Scientist: Our target is an OsmC family protein from an Acidimicrobiia bacterium: MMRIQVDQVDGRRFKVAARGVELIVDDTMEAGGPGDGFRPSELLMGALATCMAGTMLTFARNQDIPVHGISIFVEDETAEHPERIGTMVVDMKVAADATDRQVRSLERVAAACKIHNTLERSPDIQLAFTVKS

The starting binder is a nanobody, numbered sequentially along its chain: QVKLQESGGGLVQPGGSLRLSCASSVPVSSFLVIGWYRQAPGKQRELVAGIFQGGATDYADSVKGRFTISRDDAKNTVFLQMNSLTTEDTAVYYCNAMLMRGFVLTRYWGQGTQVTVSS

The two are predicted to dock like this:
Amino acid sequence: MMRIQVDQVDGRRFKVAARGVELIVDDTMEAGGPGDGFRPSELLMGALATCMAGTMLTFARNQDIPVHGISIFVEDETAEHPERIGTMVVDMKVAADATDRQVRSLERVAAACKIHNTLERSPDIQLAFTVKS
Amino acid sequence: QVKLQESGGGLVQPGGSLRLSCASSVPVSSFLVIGWYRQAPGKQRELVAGIFQGGATDYADSVKGRFTISRDDAKNTVFLQMNSLTTEDTAVYYCNAMLMRGFVLTRYWGQGTQVTVSS
């Protein structure tokens, strides 16, 4: 079981923490604020990209395929009714010593990561909500 | 514990056909990739065919067009249809599956089934 904690720092800035690791989520750009953290959708895209990379790297190591570097760019497009991310376009660039068959395998494995599977099969989201004075 | 059990090997004449089965003790849709390797006497084990979690397939060049891999999720079984067999296809055929959990990849092997192509 993985666990994270999110606490408001101030205004629309939030600290996300797990296992002593922290990052800032900040959605103040529309309000003219400093914008010095990630936006929520950027974290979702980052989670997908890093999951794809990690899955591919584990497979590559198991197959003795040397990988020298990975760069991933993700762009989104909005869908409506309701407003949501409708499309994510992932451009994954891999420097590796791989045969043509191995290149195809790396691509197929990257597309089978846990976050990709989660997005294809929406999790059950359970909310407990409390207001305190 | 994952167990893989091959069946369907045997003796066949050149030009004949065989269908191998690999039964899995867990859902075959759970594997990152599952497929077949073969080893002829005095040779290294080589990939024959694989089917990925998303359904895409891959084949060794020597078997393309003659062999077909397929997956039956309801039966937890992977099949290799082997057509137009030649003596060069004689080998022990092994089922192999790769399971990925939390960035740890584990490989499972069956015991092998003998395929012999001779007159």

How does it sit?

Colleague: Every structure and change in binding here is predicted, not measured. The nanobody lies across target helices. Its CDR1 residue L32 and CDR2 residues F52, Q53 and A56 cover the target's S105 to A112 stretch, while its D58 pairs with target R101 and R104. In CDR3, M98, M100, F103, L105 and R107 meet the target between G54 and N62.

Scientist: Is predicted binding stronger or weaker with F52N+A56M+R107S?

Colleague: Much weaker, with no reliable placement on the target. Binder F52 had rested against target S105, R108 and V109, A56 against R108, and R107 against N62. Swapping a broad ring for small, polar asparagine may be costly, but the changes can't be separated.

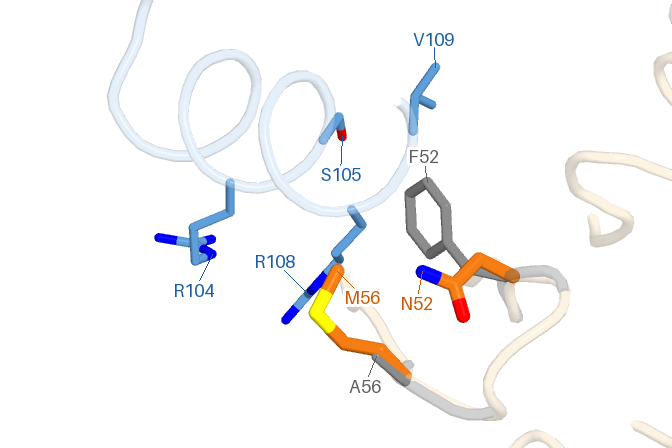
F52N and A56M, laid onto the earlier pose near target R104, S105, R108 and V109, with old side chains gray, new ones orange and target residues blue. Each close-up shows one of several predicted models, with close polar atoms joined by dashes; the description keeps to bonds found in a majority of the models.

Scientist: Does L32M+Q53D+F103H compromise recognition?

Colleague: Yes, severely in the prediction, and the pose becomes uncertain. Originally, binder L32 touches target V109, Q53 touches A112 and hydrogen-bonds to N117, and F103 covers G54 and T55. Added charge and polarity may suit these largely nonpolar contacts poorly.

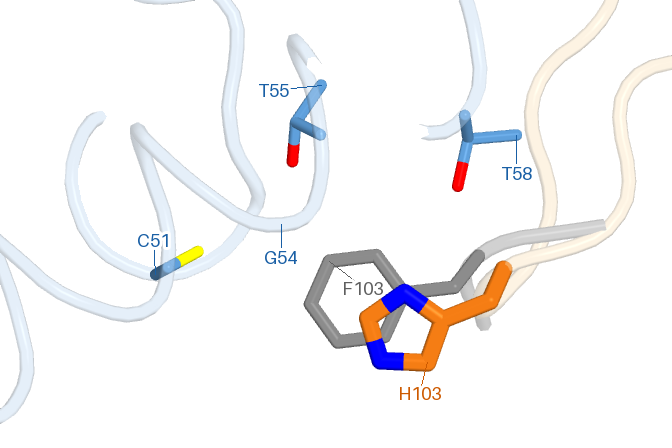
F103H beside target C51, G54, T55 and T58.

Scientist: If I introduce L32I+Q53I+T57W, does binding go down?

Colleague: It's predicted to drop sharply, again without a trustworthy pose. Isoleucine cannot reproduce binder Q53's hydrogen bond to target N117. Binder T57 bonded to target R108 through the backbone, which tryptophan might disturb by its bulk, but no single cause stands out.

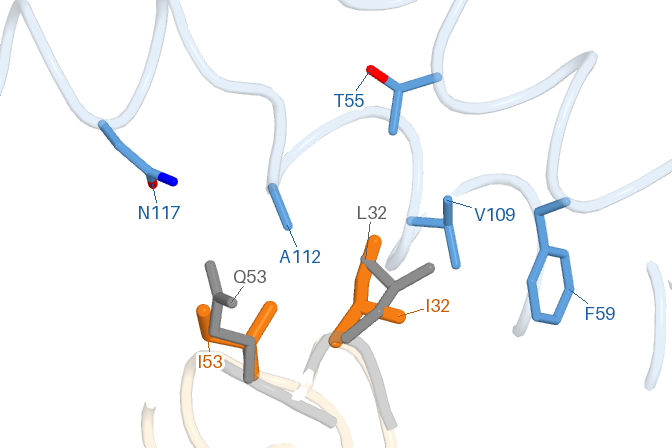
L32I and Q53I with target T55, F59, V109, A112 and N117.

Scientist: How does D58Q+F103L+L105Y rank against the running best, still our starting design?

Colleague: Far below it in predicted binding, with no dependable placement. Neutral glutamine gives up the salt bridges to target R101 and R104. The other changes reshape the side chains facing target G54, T55, F59 and N62, so any could contribute.

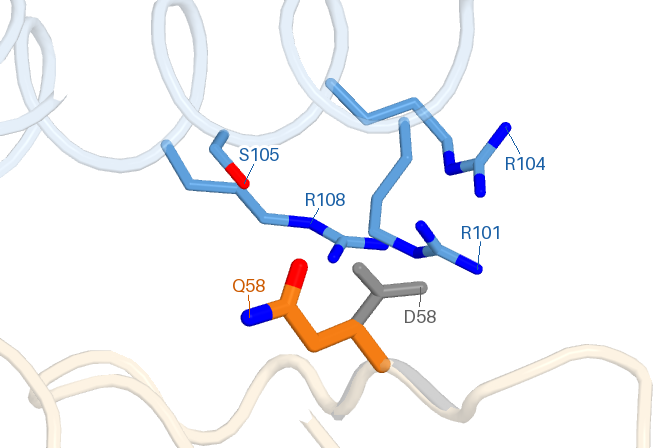
D58Q, laid onto the earlier pose, near target R101, R104, S105 and R108.

Scientist: Would F52M alone make the binder worse or better?

Colleague: Far worse, by prediction, and its position is left unresolved. Methionine is hydrophobic too, so I infer that target S105, R108 and V109 favor the flat, rigid ring over a flexible chain.

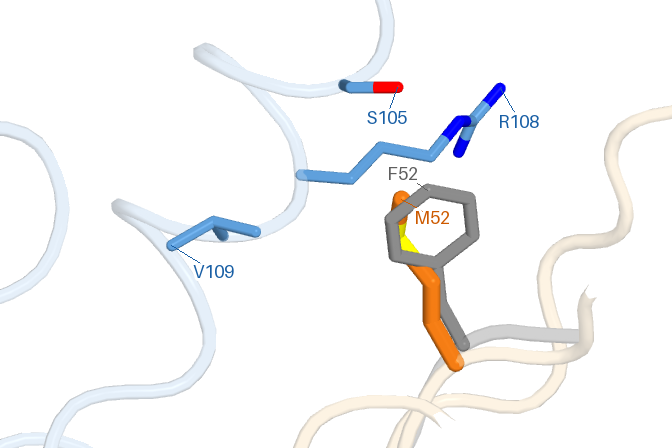
F52M against target S105, R108 and V109.

Scientist: Does R107Q hurt or help?

Colleague: It helps predicted binding, and this design becomes the running best. The CDR3 arginine simply leaned on target N62, whereas glutamine hydrogen-bonds to it. Amides make good partners because each can both donate and accept hydrogen bonds.

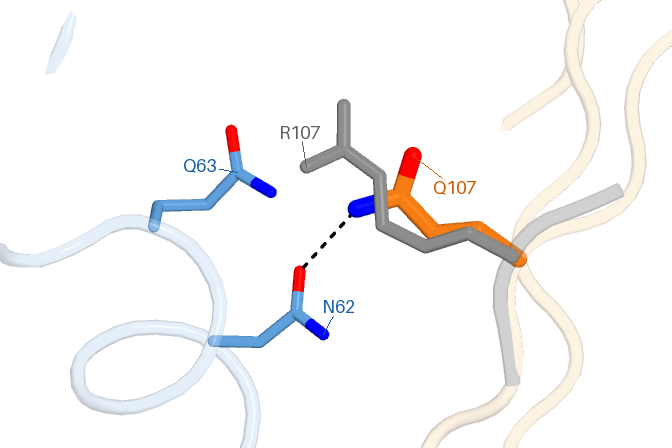
R107Q near target N62 and Q63.

Scientist: Building on that, is L32Q+D58E+L105V stronger or weaker?

Colleague: Much weaker, computationally. Binder Q32 bonds to target V109's backbone, and E58 keeps the R101 salt bridge while trading R104 for a hydrogen bond to S105. But the shorter V105 loses target F59, and binder F103 leaves G54, T55 and T58 for a backbone bond with R61. New hydrogen bonds apparently don't make up for a displaced CDR3.

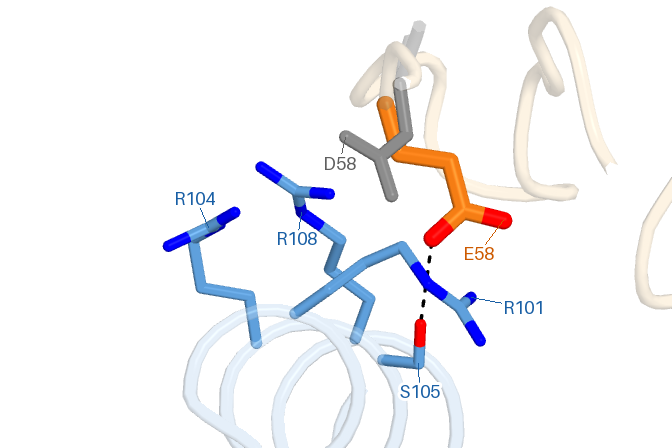
D58E among target R101, R104, S105 and R108.

Scientist: Does D58S by itself compromise recognition?

Colleague: Yes, predicted binding falls. Serine only grazes target R101 and R108, and the salt bridges disappear. This arginine-rich patch seems to reward a negative charge.

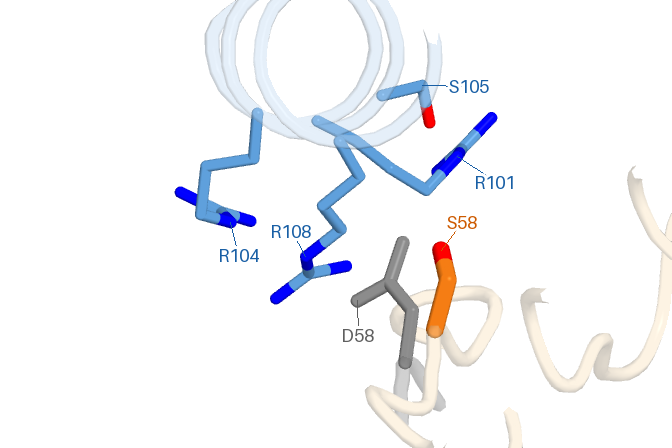
D58S with target R101, R104, S105 and R108.

Scientist: If I introduce Q53M+G54L, does binding go down?

Colleague: No, it's predicted to rise, and both join the running best. In CDR2, M53 keeps contact with target A112 but loses the N117 hydrogen bond. Binder G54 had no lasting contact, while leucine reaches target A111, A112 and H116. That extra nonpolar coverage plausibly drives the gain, though neither change appears alone.

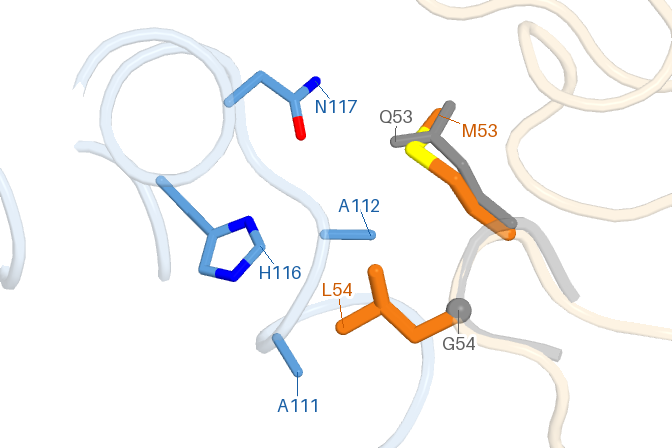
Q53M and G54L beside target A111, A112, H116 and N117.

Scientist: Where does Y59D rank?

Colleague: About level in predicted binding, so we keep tyrosine. Both residues bond to target R101 through the backbone, which may explain why the side chain matters little here.

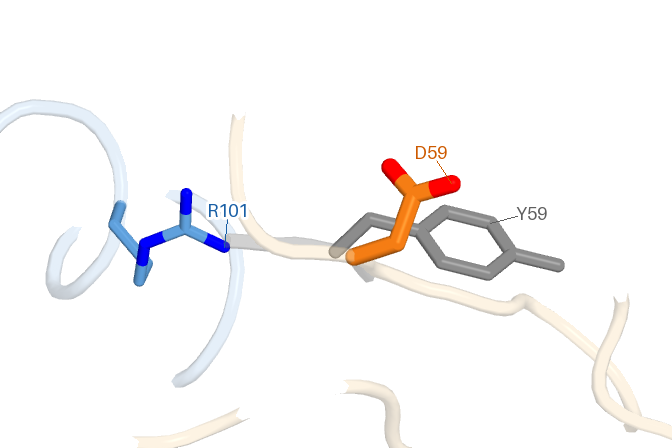
Y59D next to target R101.

Scientist: Would L32I+V33L+F103W be worse or better?

Colleague: Better in the model, so all three carry forward. Binder I32 adds target A112 to its V109 contact, and L33 reaches target F59, which valine didn't steadily touch. W103 keeps target G54 and the backbone bond to T58, though not T55. Elsewhere, binder L47 gains a backbone bond to R101 as Y59 loses its own, and D58 loses its bridge to R104. Fuller hydrophobic contact may explain the gain. L32I also appeared in a far poorer design, so its companions matter.

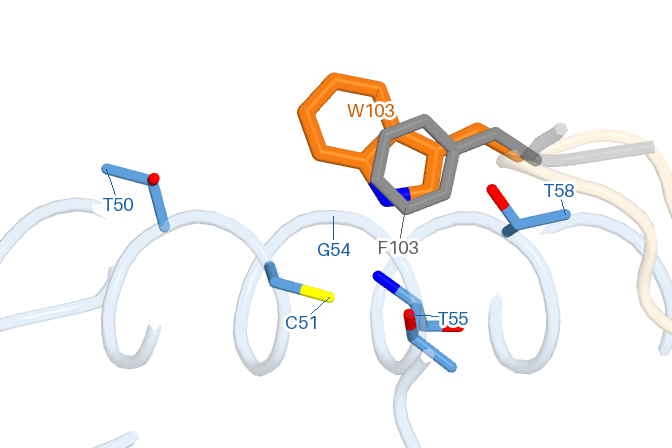
F103W with target T50, C51, G54, T55 and T58.

Scientist: Does I32L+M53I+W103F hurt or help?

Colleague: It hurts predicted binding badly. Binder L32 loses target A112, and the branched I53 only skims that same residue. F103 regains target T55, but uncovering A112 may outweigh that.

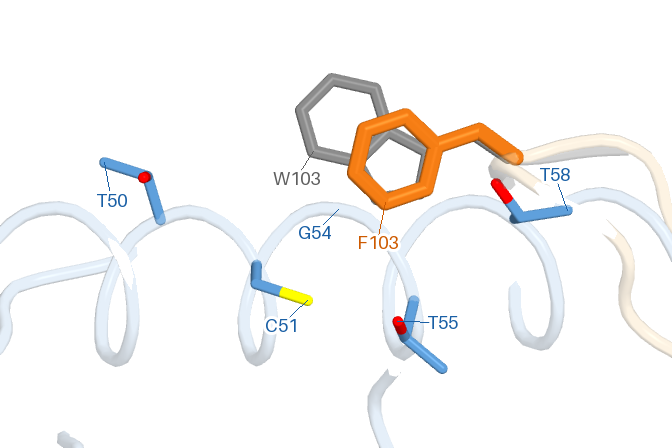
W103F near target T50, C51, G54, T55 and T58.

Scientist: Is A56G+V104I stronger or weaker?

Colleague: Weaker, as computed. Without alanine's methyl, binder position 56 hardly meets target R108, and binder L47 also loses R101. Position 104 in CDR3 just brushes target T58 either way. I suspect the smaller, more flexible glycine, without proof.

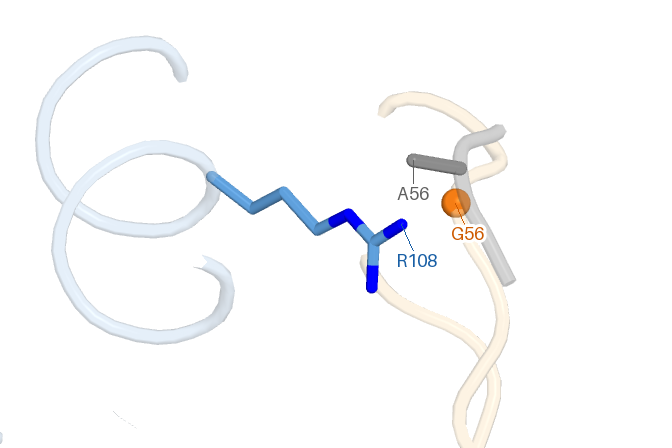
A56G beside target R108.

Scientist: Does F52L+Y59I+L105F compromise recognition?

Colleague: Yes, heavily in the prediction, and no credible pose emerges. Binder Y59 was only marginally touching target R101, and position 105 now presents a ring where leucine met target F59 and N62. Losing the ring at binder position 52 is the likeliest cause, since F52M alone was so damaging.

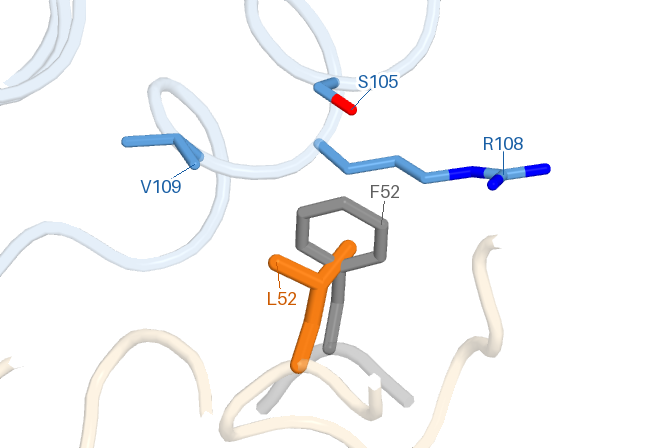
F52L against target S105, R108 and V109.

Scientist: If I introduce Y59F+W103F, does binding go down?

Colleague: Yes, it's expected to drop. The binder's new F59 makes a backbone bond to target R101, while its L47 loses that residue. Binder F103 adds target T55 and keeps G54 and T58. The contacts don't clearly explain the decline, though both designs reverting W103 fare worse.

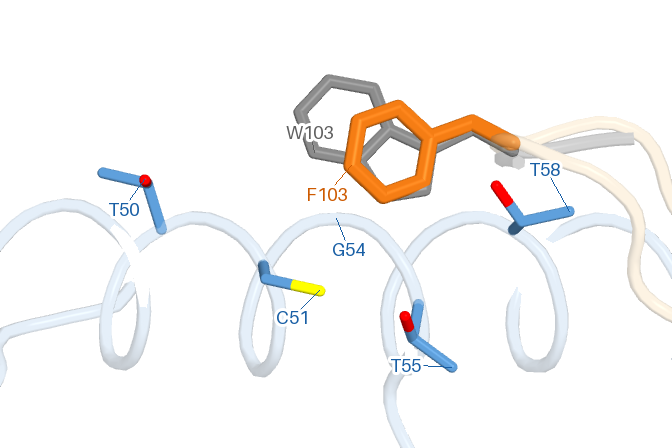
W103F with target T50, C51, G54, T55 and T58.

Scientist: How does I32L+Q107N rank?

Colleague: Below the running best in predicted binding. Binder N107 still hydrogen-bonds to target N62, but L32 loses A112 and neighboring L33 loses target F59. That suggests thinner CDR1 contact is responsible, although the shorter amide could contribute.

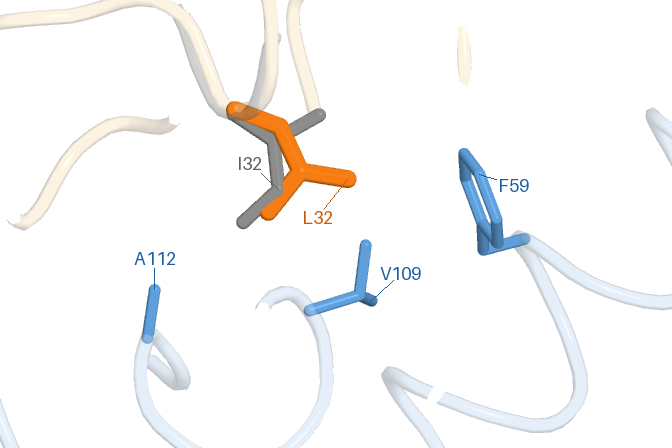
I32L near target F59, V109 and A112.

Scientist: So which design is best overall?

Colleague: The one carrying L32I+V33L+Q53M+G54L+F103W+R107Q. It has a confidently modelled interface and is predicted to bind far better than the start: QVKLQESGGGLVQPGGSLRLSCASSVPVSSFILIGWYRQAPGKQRELVAGIFMLGATDYADSVKGRFTISRDDAKNTVFLQMNSLTTEDTAVYYCNAMLMRGWVLTQYWGQGTQVTVSS

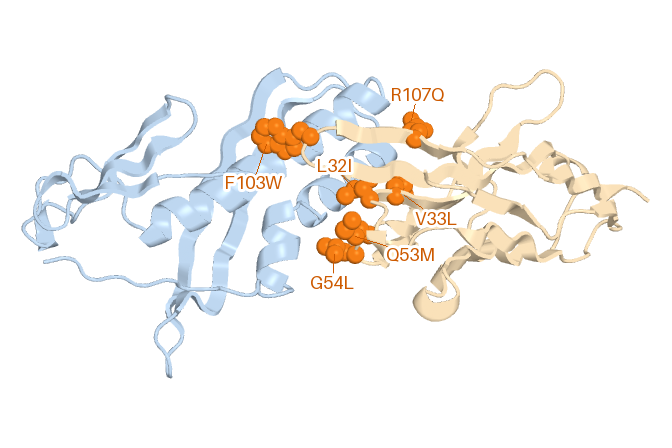
The final complex, target pale blue and binder pale orange, with side chains that differ from the start as orange spheres.

Scientist: What does this target want from a binder?

Colleague: The predictions favor broad hydrophobic coverage with a few polar partners. Most clearly, they favor the binder's F52 ring against target S105, R108 and V109, aspartate at 58 facing R101, and glutamine at 107 bonding to N62.

With support only from combined changes, they favor binder I32, M53 and L54 over the target's V109 to H116 patch, L33 against F59, and W103 over G54. Binder M98, M100 and L105 complete the nonpolar cover of target T55, T58 and F59.

They argue against losing the ring at binder position 52 or the charge at 58 and, more tentatively, against shrinking A56 or W103, uncovering target A112, or trading close nonpolar fit for extra hydrogen bonds.